# Designing a minibinder for the UPF0102 protein BGO30_09625

Target, UPF0102 protein BGO30_09625 from Bacteroidota: MAYRQERGSRGEREAERFLTDMGLKILERNWRYRHKEVDLIMEGRDSIHFVEVRSLSSPSLLKPYETIGPAKQRNLIYAASAYVSIKGIRKEVSLDIVSVLFENNNTIIEYFQNAFSPKW

Starting binder: MLSLFDIASMMLFLLRYARDDEEMAPLLEKFAKAFLKLDEAVDDDDDDDGDDEEKNEEIERMYKRLFRIIKKLWKAYKRRREEEEEEEEEEQ

Folding the sequences together gives this model.
């Protein structure tokens, strides 16, 4: 439990640093709406990014949307809708995944921008 | 019948068009406000132990209002797609 919590918190800090270096600005950390949580909400020039951070102990062969289950995807979509409604945001929404792999003294980050989207 | 999740998904999908469409932007604002009121009303009902037919009828009216806004948004979305097709033909 302690190692998983520490790895998760480290992963979120590393993801935020990575995204900030790309030019995004932090809006929210661990934002909660009802029983749903968004790890990071970041602002880009033309979009608001709702980011799920995954801390990995080994490389994954799964596609980005396969690394989070349908329930988590639905929760992220719902939370994003609530956030844009509450804040009056008119920017496009991007639902992102950041995978953070801790390997010895190395941190390997993969960023999957717009990893899944609502379907219509 | 559309679920709250379906409604949320549709709102996120349509946001792509709001900044460029004078008809859609104000409709999306109405959509967002109606969505929040409905979501709040449904959440408050979960805390109530008794039957409340008046509250359930109010929730149904909120769904009906949201559905009307969705219809208007869909019509505006279709119009925008038609305009994009016309612009492409003129550029040819």
């Amino acid at each position: 439990m302690a190692y998983r919590q520490e790895r998760g918190s480290r992963g979120e800090r590393e993801a935020e640093r990575f995204l900030t270096d790309m030019g995004l600005k932090i809006l929210e950390r661990n934002w909660r709406y009802r029983h749903k949580e968004v790890d990071l909400i970041m602002e880009g020039r033309d979009s608001i990014h709702f980011v799920e951070v995954r801390s990995l102990s080994s490389p994954s062969l799964l596609k980005p949307y396969e690394t989070i289950g349908p329930a988590k995807q639905r929760n992220l979509i719902y939370a994003a809708s609530a956030y844009v409604s509450i804040k009056g945001i008119r920017k496009e929404v991007s639902l992102d995944i950041v995978s953070v792999l801790f390997e010895n003294n190395n941190t390997i980050i993969e960023y999957f921008q717009n990893a899944f989207s609502p379907k219509w | 019948m559309l679920s709250l999740f379906d409604i949320a998904s549709m709102m996120l999908f349509l946001l792509r068009y709001a900044r460029d469409d004078e008809e859609m932007a104000p409709l999306l604002e109405k959509f967002a406000k109606a969505f929040l009121k409905l979501d709040e009303a449904v959440d408050d009902d979960d805390d109530d132990d008794g039957d409340d037919e008046e509250k359930n009828e109010e929730i149904e009216r909120m769904y009906k209002r949201l559905f009307r806004i969705i219809k208007k948004l869909w019509k505006a979305y279709k119009r925008r797609r038609e305009e994009e097709e016309e612009e492409e033909e003129e550029e040819q």

All structures and binding effects here are computed, so treat them as plausible estimates rather than measurements.

## 1. L12T and F35I

In the binder, Leu12 rests against the target's Ile77, Ala80, Ser81, Val93 and Pro118, and Phe35 against its Tyr78 and Ser81. What happens with threonine and isoleucine in their places?

Prediction: Computed binding goes down sharply, and the starting design remains the running best. No reliable bound arrangement emerges. Both replacements are smaller and branch near the backbone, so they may cover these surfaces poorly.

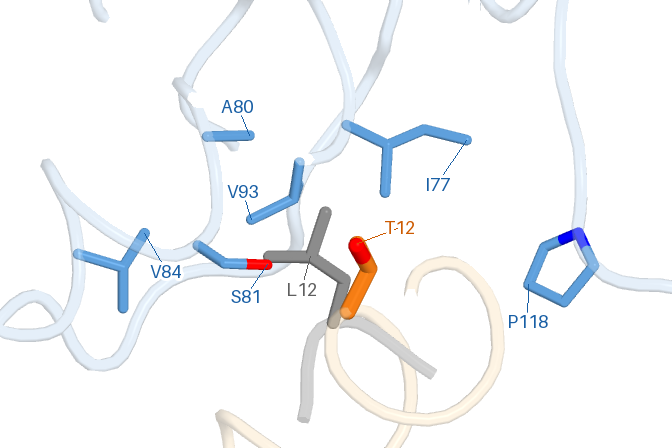
L12T near the target's Ile77, Ala80, Val93 and Pro118, with the old side chain gray, the new one orange and target residues blue. These views use one predicted model apiece and draw its polar contacts as dashes; some don't hold up in repeat predictions, and the text doesn't count them.

## 2. S9T and R16F

The binder's Ser9 only grazes the target's Ile77, Ser81, Pro118 and Trp120, while Arg16 forms a salt bridge with the target's Glu92. How do threonine and phenylalanine compare?

Prediction: Predicted binding is greatly reduced, and the variant is dropped. Its position on the target is uncertain. Phenylalanine cannot form a salt bridge, a plausible cost, though Thr9 may contribute.

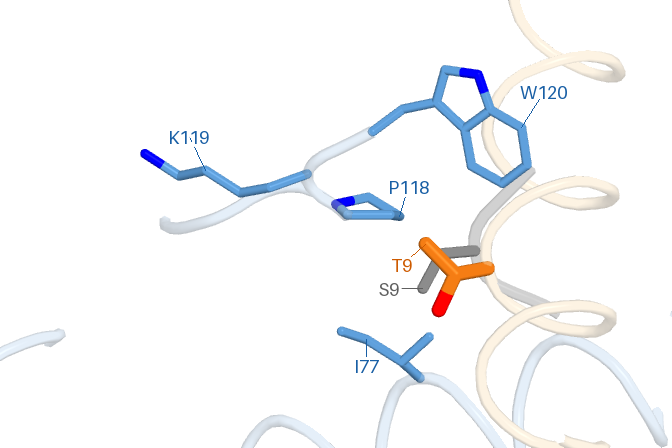
S9T beside the target's Ile77, Pro118, Lys119 and Trp120.

## 3. L2I and L12H

Binder Leu2 lies in a loop with no lasting hold on the target, while Leu12 occupies the largely nonpolar patch around the target's Ala80 and Val93. What do isoleucine and histidine do here?

Prediction: A large fall in computed binding rules out this pair. The binder finds no convincing placement, perhaps because histidine's polar ring suits that patch poorly.

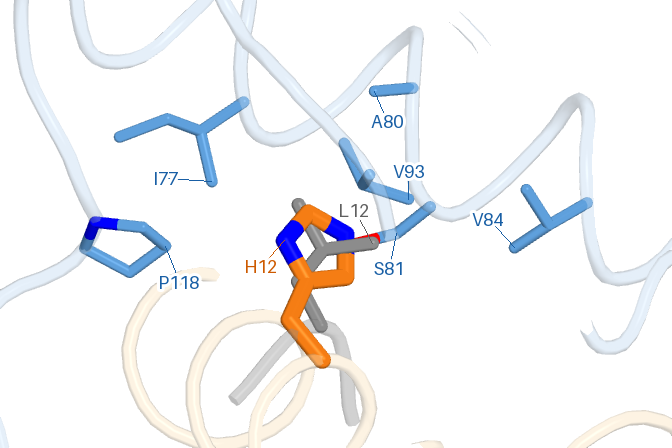
L12H among the target's Ile77, Ala80, Val84, Val93 and Pro118.

## 4. L4A and S9R

The binder's Leu4 leans on the target's Tyr78, and Ser9 sits loosely near its Ile77 and Pro118. What follows from shortening the first and making the second long and charged?

Prediction: Predicted binding is much reduced, so the starting design stays. There is no trustworthy complex to inspect. Alanine may give up useful packing, and arginine may be awkward beside nonpolar side chains.

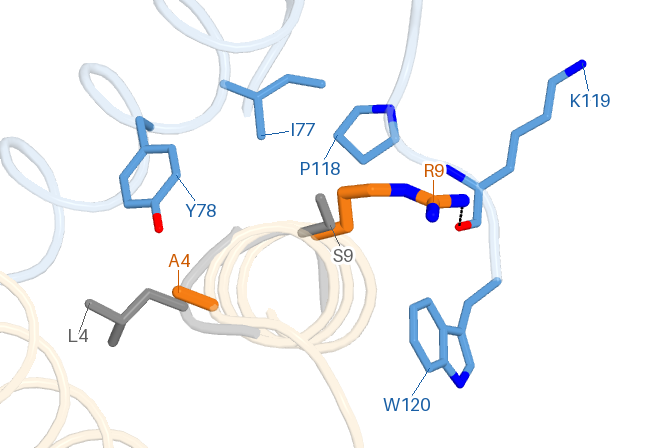
S9R and L4A with the target's Ile77, Tyr78, Pro118 and Trp120.

## 5. S9L and M62R

Binder Ser9 skims the target's Ile77 and Pro118, while Met62, in the third helix, makes no regular contact. How does the design fare with leucine and arginine?

Prediction: Computed binding goes up, and this variant becomes the running best. Leu9 nestles against the target's Ile77 and Pro118, while Arg62 stays out of the interface. Binder Met11 and Leu12 gain contact with the target's Val84, though Leu12 leaves Ile77. Extra nonpolar packing is the likely reason, but the two changes are not tested separately.

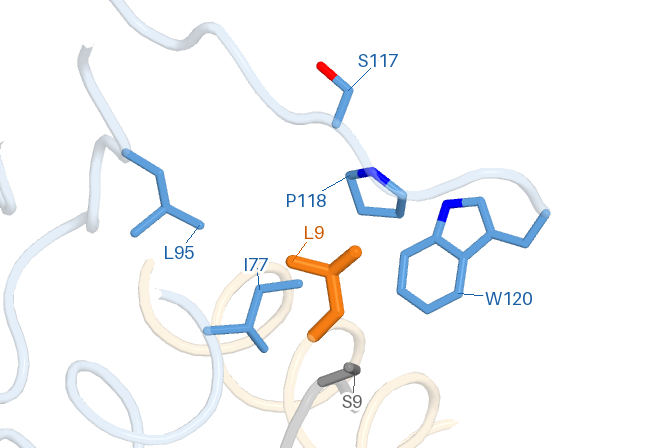
S9L near the target's Ile77, Leu95, Ser117 and Pro118.

## 6. M10Y and R80Y

The binder's Met10 touches the target's Trp120, and binder Arg80 has no consistent partner on the target. What does tyrosine do at both positions?

Prediction: Predicted binding is improved, and both changes join the running best. Tyr10 lies against the target's Pro118 and Trp120 and hydrogen-bonds to the backbone of its Lys119. A ring with a polar tip seems well suited to this loop. Tyr80 makes no regular contact, although an indirect contribution is possible.

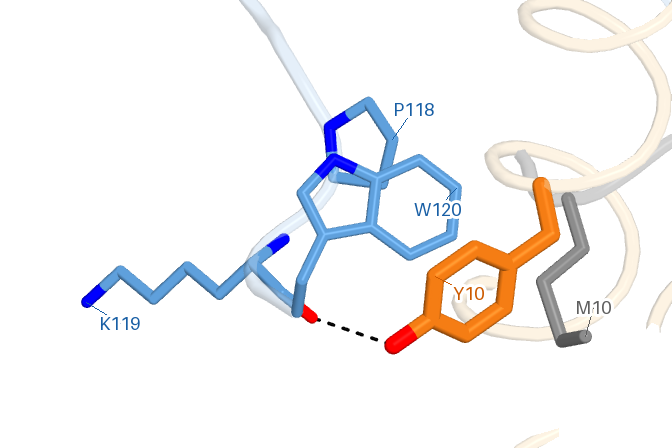
M10Y beside the target's Pro118, Lys119 and Trp120.

## 7. F13M and R19A

Binder Phe13 also rests on the target's Pro118 and Trp120, while Arg19 brushes its Arg90. What is the effect of methionine and alanine?

Prediction: Computed binding goes down steeply, and neither change is kept. The binder's location becomes uncertain. Flexible methionine may be a poor substitute for a flat ring against proline and tryptophan, though losing Arg19 could also matter.

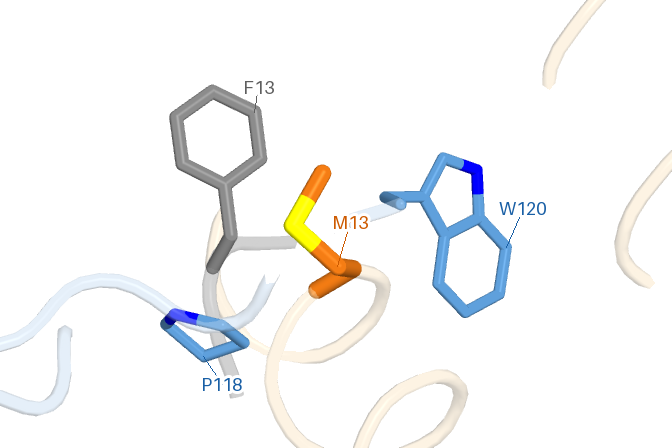
F13M next to the target's Pro118 and Trp120.

## 8. F13L and A18K

The binder's Phe13 meets the target's Pro118 and Trp120, and Ala18 sits against its Arg90. How do leucine and lysine behave here?

Prediction: Predicted binding is greatly reduced, leaving the running best in place. The binder shifts, carrying Leu13 to the target's Ile77, Ala80, Ser81, Val84 and Val93, roughly where Leu12 was. Lys18 loses touch with the target. The missing ring may loosen the original arrangement, and lysine may be repelled by Arg90.

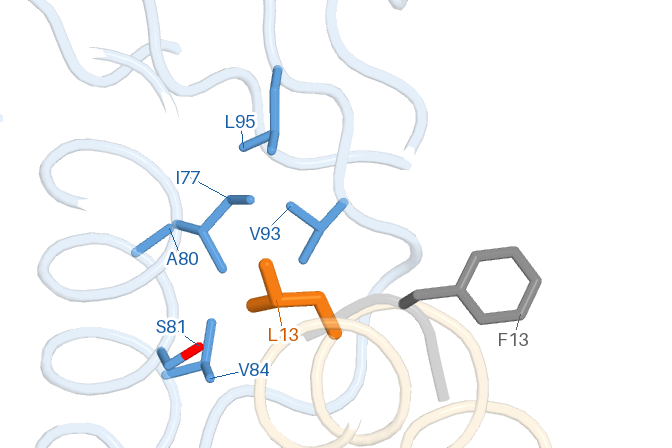
F13L, with the old binder laid onto the new pose, near the target's Ile77, Ala80, Val84 and Val93.

## 9. R16M and R19Y

Binder Arg16 pairs with the target's Glu92, and Arg19 lightly touches its Arg90. What if both become uncharged?

Prediction: The variant is set aside after a large drop in computed binding. Met16 contacts the target's Pro118, and Tyr19 only grazes its Arg90, Lys91 and Glu92. These contacts probably fail to make up for the lost salt bridge.

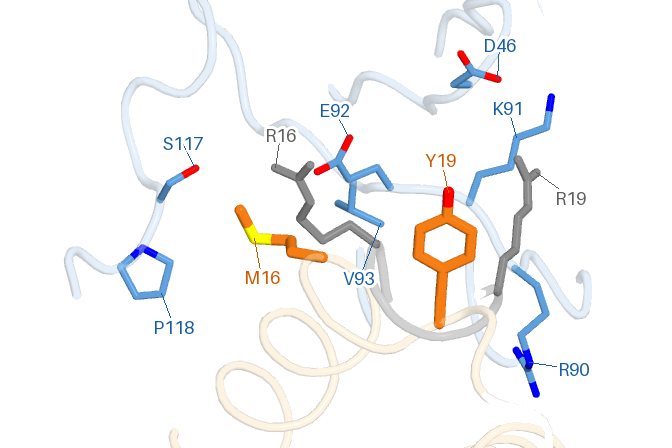
R16M and R19Y with the target's Arg90, Lys91, Glu92 and Pro118.

## 10. L9E and A32H

The binder's Leu9 lies against the target's Ile77, Ser117 and Pro118, and Ala32 against its Ser85. What do polar side chains bring to these positions?

Prediction: Predicted binding is much reduced, and the running best stands. Glu9 still meets the target's Ile77 and Pro118 and hydrogen-bonds to the Lys119 backbone. His32 touches the target's Val84 and hydrogen-bonds to Ser85. The new bonds may not repay the cost of taking a charged group out of water beside nonpolar residues.

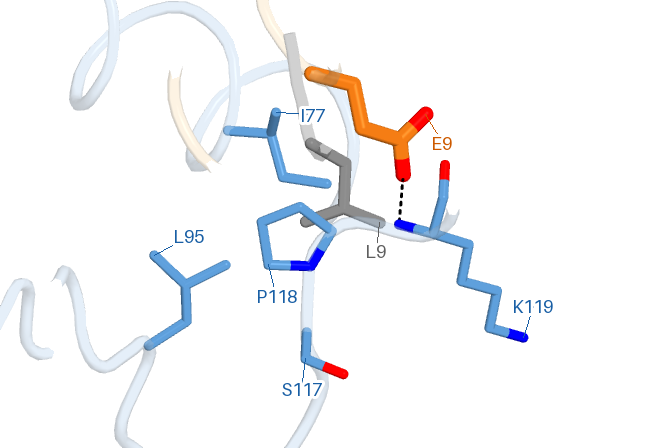
L9E near the target's Ile77, Ser117, Pro118 and Lys119.

## 11. F5D and E29D

Binder Phe5 touches the target's Arg74 and Tyr78, while Glu29 forms a salt bridge with its Arg90. What happens when both become aspartate?

Prediction: Predicted binding is essentially unchanged, and the running best keeps Phe5 and Glu29. Asp5 retains the target's Arg74 but loses Tyr78, and Asp29 preserves the salt bridge. A negative charge near Arg74 may offset the missing ring.

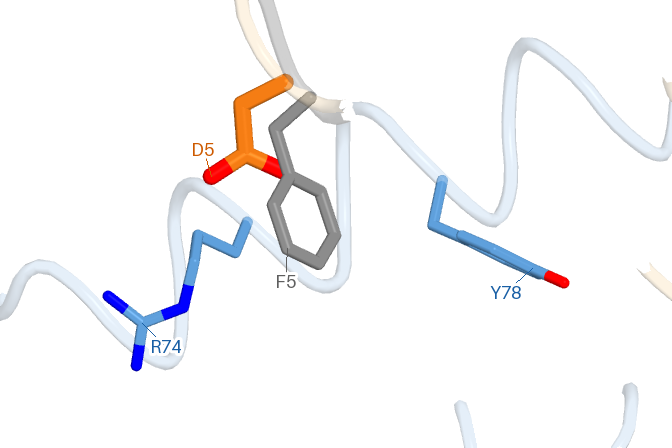
F5D beside the target's Arg74 and Tyr78.

## 12. F13A and L15N

The binder's Phe13 covers the target's Pro118 and Trp120, and Leu15 meets its Val84 and Arg90. How do alanine and asparagine compare?

Prediction: Computed binding goes down a long way, and the pair is discarded. Ala13 hardly reaches the ring's former partners, while Asn15 trades leucine's packing for a hydrogen bond to the backbone of the target's Lys91. Lost nonpolar contact at either site could explain the fall.

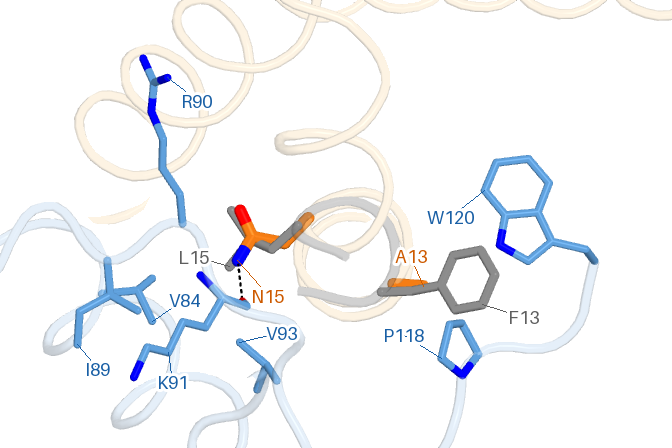
L15N and F13A with the target's Val84, Arg90, Lys91, Pro118 and Trp120.

## 13. R16N and W74I

Binder Arg16 bridges to the target's Glu92, and Trp74 reaches from the third helix to the target's Trp120. What results from asparagine and isoleucine?

Prediction: Predicted binding is strongly reduced, so nothing carries forward. Asn16 hydrogen-bonds to the backbone of the target's Val93 in place of the salt bridge, and Ile74 no longer holds Trp120. Both the missing charge pair and the missing aromatic contact are plausible causes.

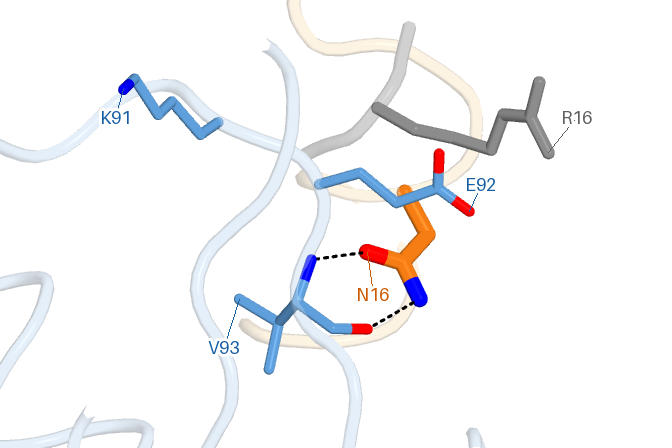
R16N near the target's Lys91, Glu92 and Val93.

## 14. Y10M and L15R

The binder's Tyr10 engages the target's Pro118, Trp120 and Lys119 backbone, while Leu15 touches its Val84 and Arg90. What if methionine returns at 10 and arginine enters at 15?

Prediction: Computed binding goes down heavily, and the running best holds. Met10 only brushes the target's Trp120. Arg15 keeps leucine's partners and adds hydrogen bonds to the backbones of the target's Ile89 and Lys91. Losing tyrosine's grip probably hurts, as may placing a positive charge beside Arg90.

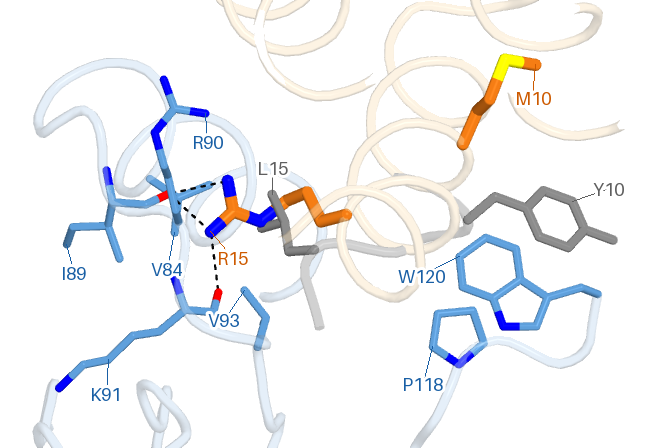
L15R and Y10M with the target's Val84, Ile89, Arg90, Lys91 and Trp120.

## 15. L12Y and R16E

Binder Leu12 now sits against the target's Ala80, Val84 and Val93, and Arg16 pairs with its Glu92. What do a larger side chain and a reversed charge do?

Prediction: This variant is dropped, with predicted binding greatly reduced. No dependable bound structure appears. Tyrosine may be too bulky for leucine's site, and glutamate would be expected to repel Glu92.

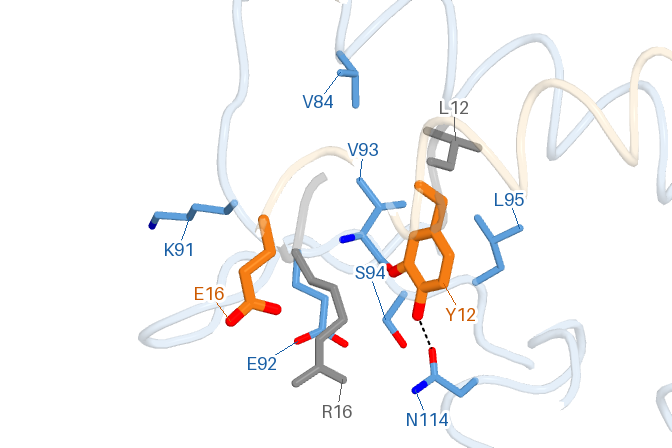
L12Y and R16E near the target's Val84, Glu92, Val93 and Leu95.

## 16. L28F and E29D

The binder's Leu28 grazes the target's Arg90, the salt-bridge partner of binder Glu29. How do phenylalanine and aspartate fare together?

Prediction: Computed binding goes down, and neither change is adopted. Phe28 lies against the target's Arg90, and Asp29 keeps the bridge, so these contacts do not explain the loss. Elsewhere, binder Tyr10 leaves the target's Pro118 and Met11 leaves its Val84. E29D also appears in the neutral variant 11, which casts some suspicion on Phe28.

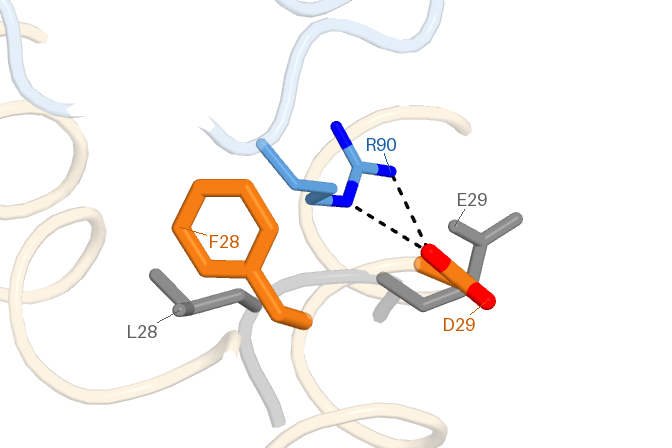
E29D and L28F beside the target's Arg90.

## 17. A8L and M11F

Binder Ala8 lightly touches the target's Ile77 and Ser81, and Met11 rests on its Ser81 and Val84. What happens when both grow bulkier?

Prediction: Predicted binding is improved, making this variant the running best. Leu8 fits against the target's Ile77, Tyr78 and Ser81, while Phe11 keeps methionine's partners. Binder Leu12 exchanges the target's Val84 for Leu95. Fuller coverage of the target's helix is a likely reason, though neither change can be credited alone.

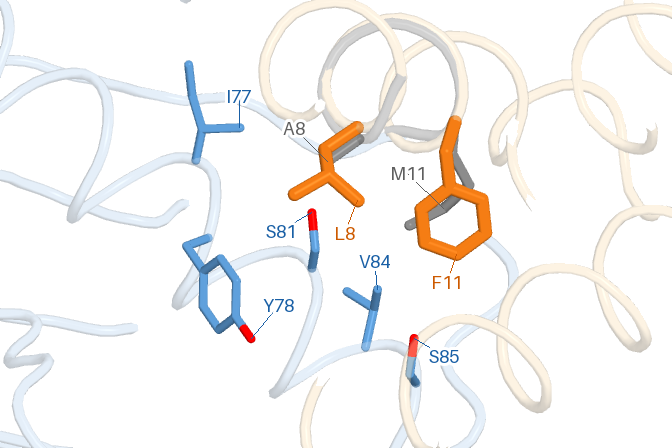
M11F and A8L along the target's Ile77, Tyr78, Ser81 and Val84.

## What the predictions favor

Variant 17 is the best design overall, carrying A8L, S9L, M10Y, M11F, M62R and R80Y. Its modelled interface is confident, and its predicted binding is greatly improved over the start.

Final binder: MLSLFDILLYFLFLLRYARDDEEMAPLLEKFAKAFLKLDEAVDDDDDDDGDDEEKNEEIERRYKRLFRIIKKLWKAYKRYREEEEEEEEEEQ

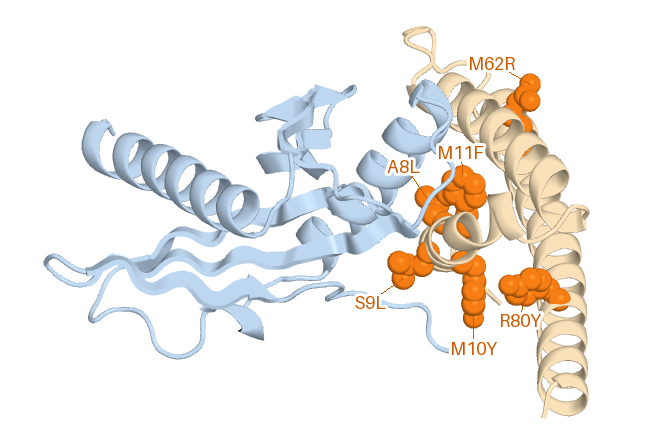
The final complex, with the target pale blue, the binder pale orange and side chains that differ from the start as orange spheres.

The predictions favor a broad nonpolar face on the binder's first helix: leucines at 8, 9, 12 and 15 and phenylalanine at 11, covering the target's helix from Ile77 to Val84 and the neighboring Val93, Leu95 and Pro118. They also favor aromatic rings at binder positions 10, 13 and 74 around the target's Trp120, with Tyr10 adding a backbone hydrogen bond.

Complementary charges complete the modelled interface: binder Arg16 with the target's Glu92, an acid at 29 with its Arg90, and Asp39 and Asp43 with its Arg34. Binder Asp39 also hydrogen-bonds to the target's Tyr33 and Tyr78, while Ala32, Phe35 and Leu36 extend the packing. Positions 36, 39 and 43 are never varied, and position 5 appears tolerant.

Since changes come in pairs, individual preferences remain inferences. The predictions argue against replacing the binder's Leu12, Phe13 or Arg16, putting charge at 9, or making 15 polar. On this target, an extra hydrogen bond seems a poor trade for nonpolar packing or the Glu92 salt bridge.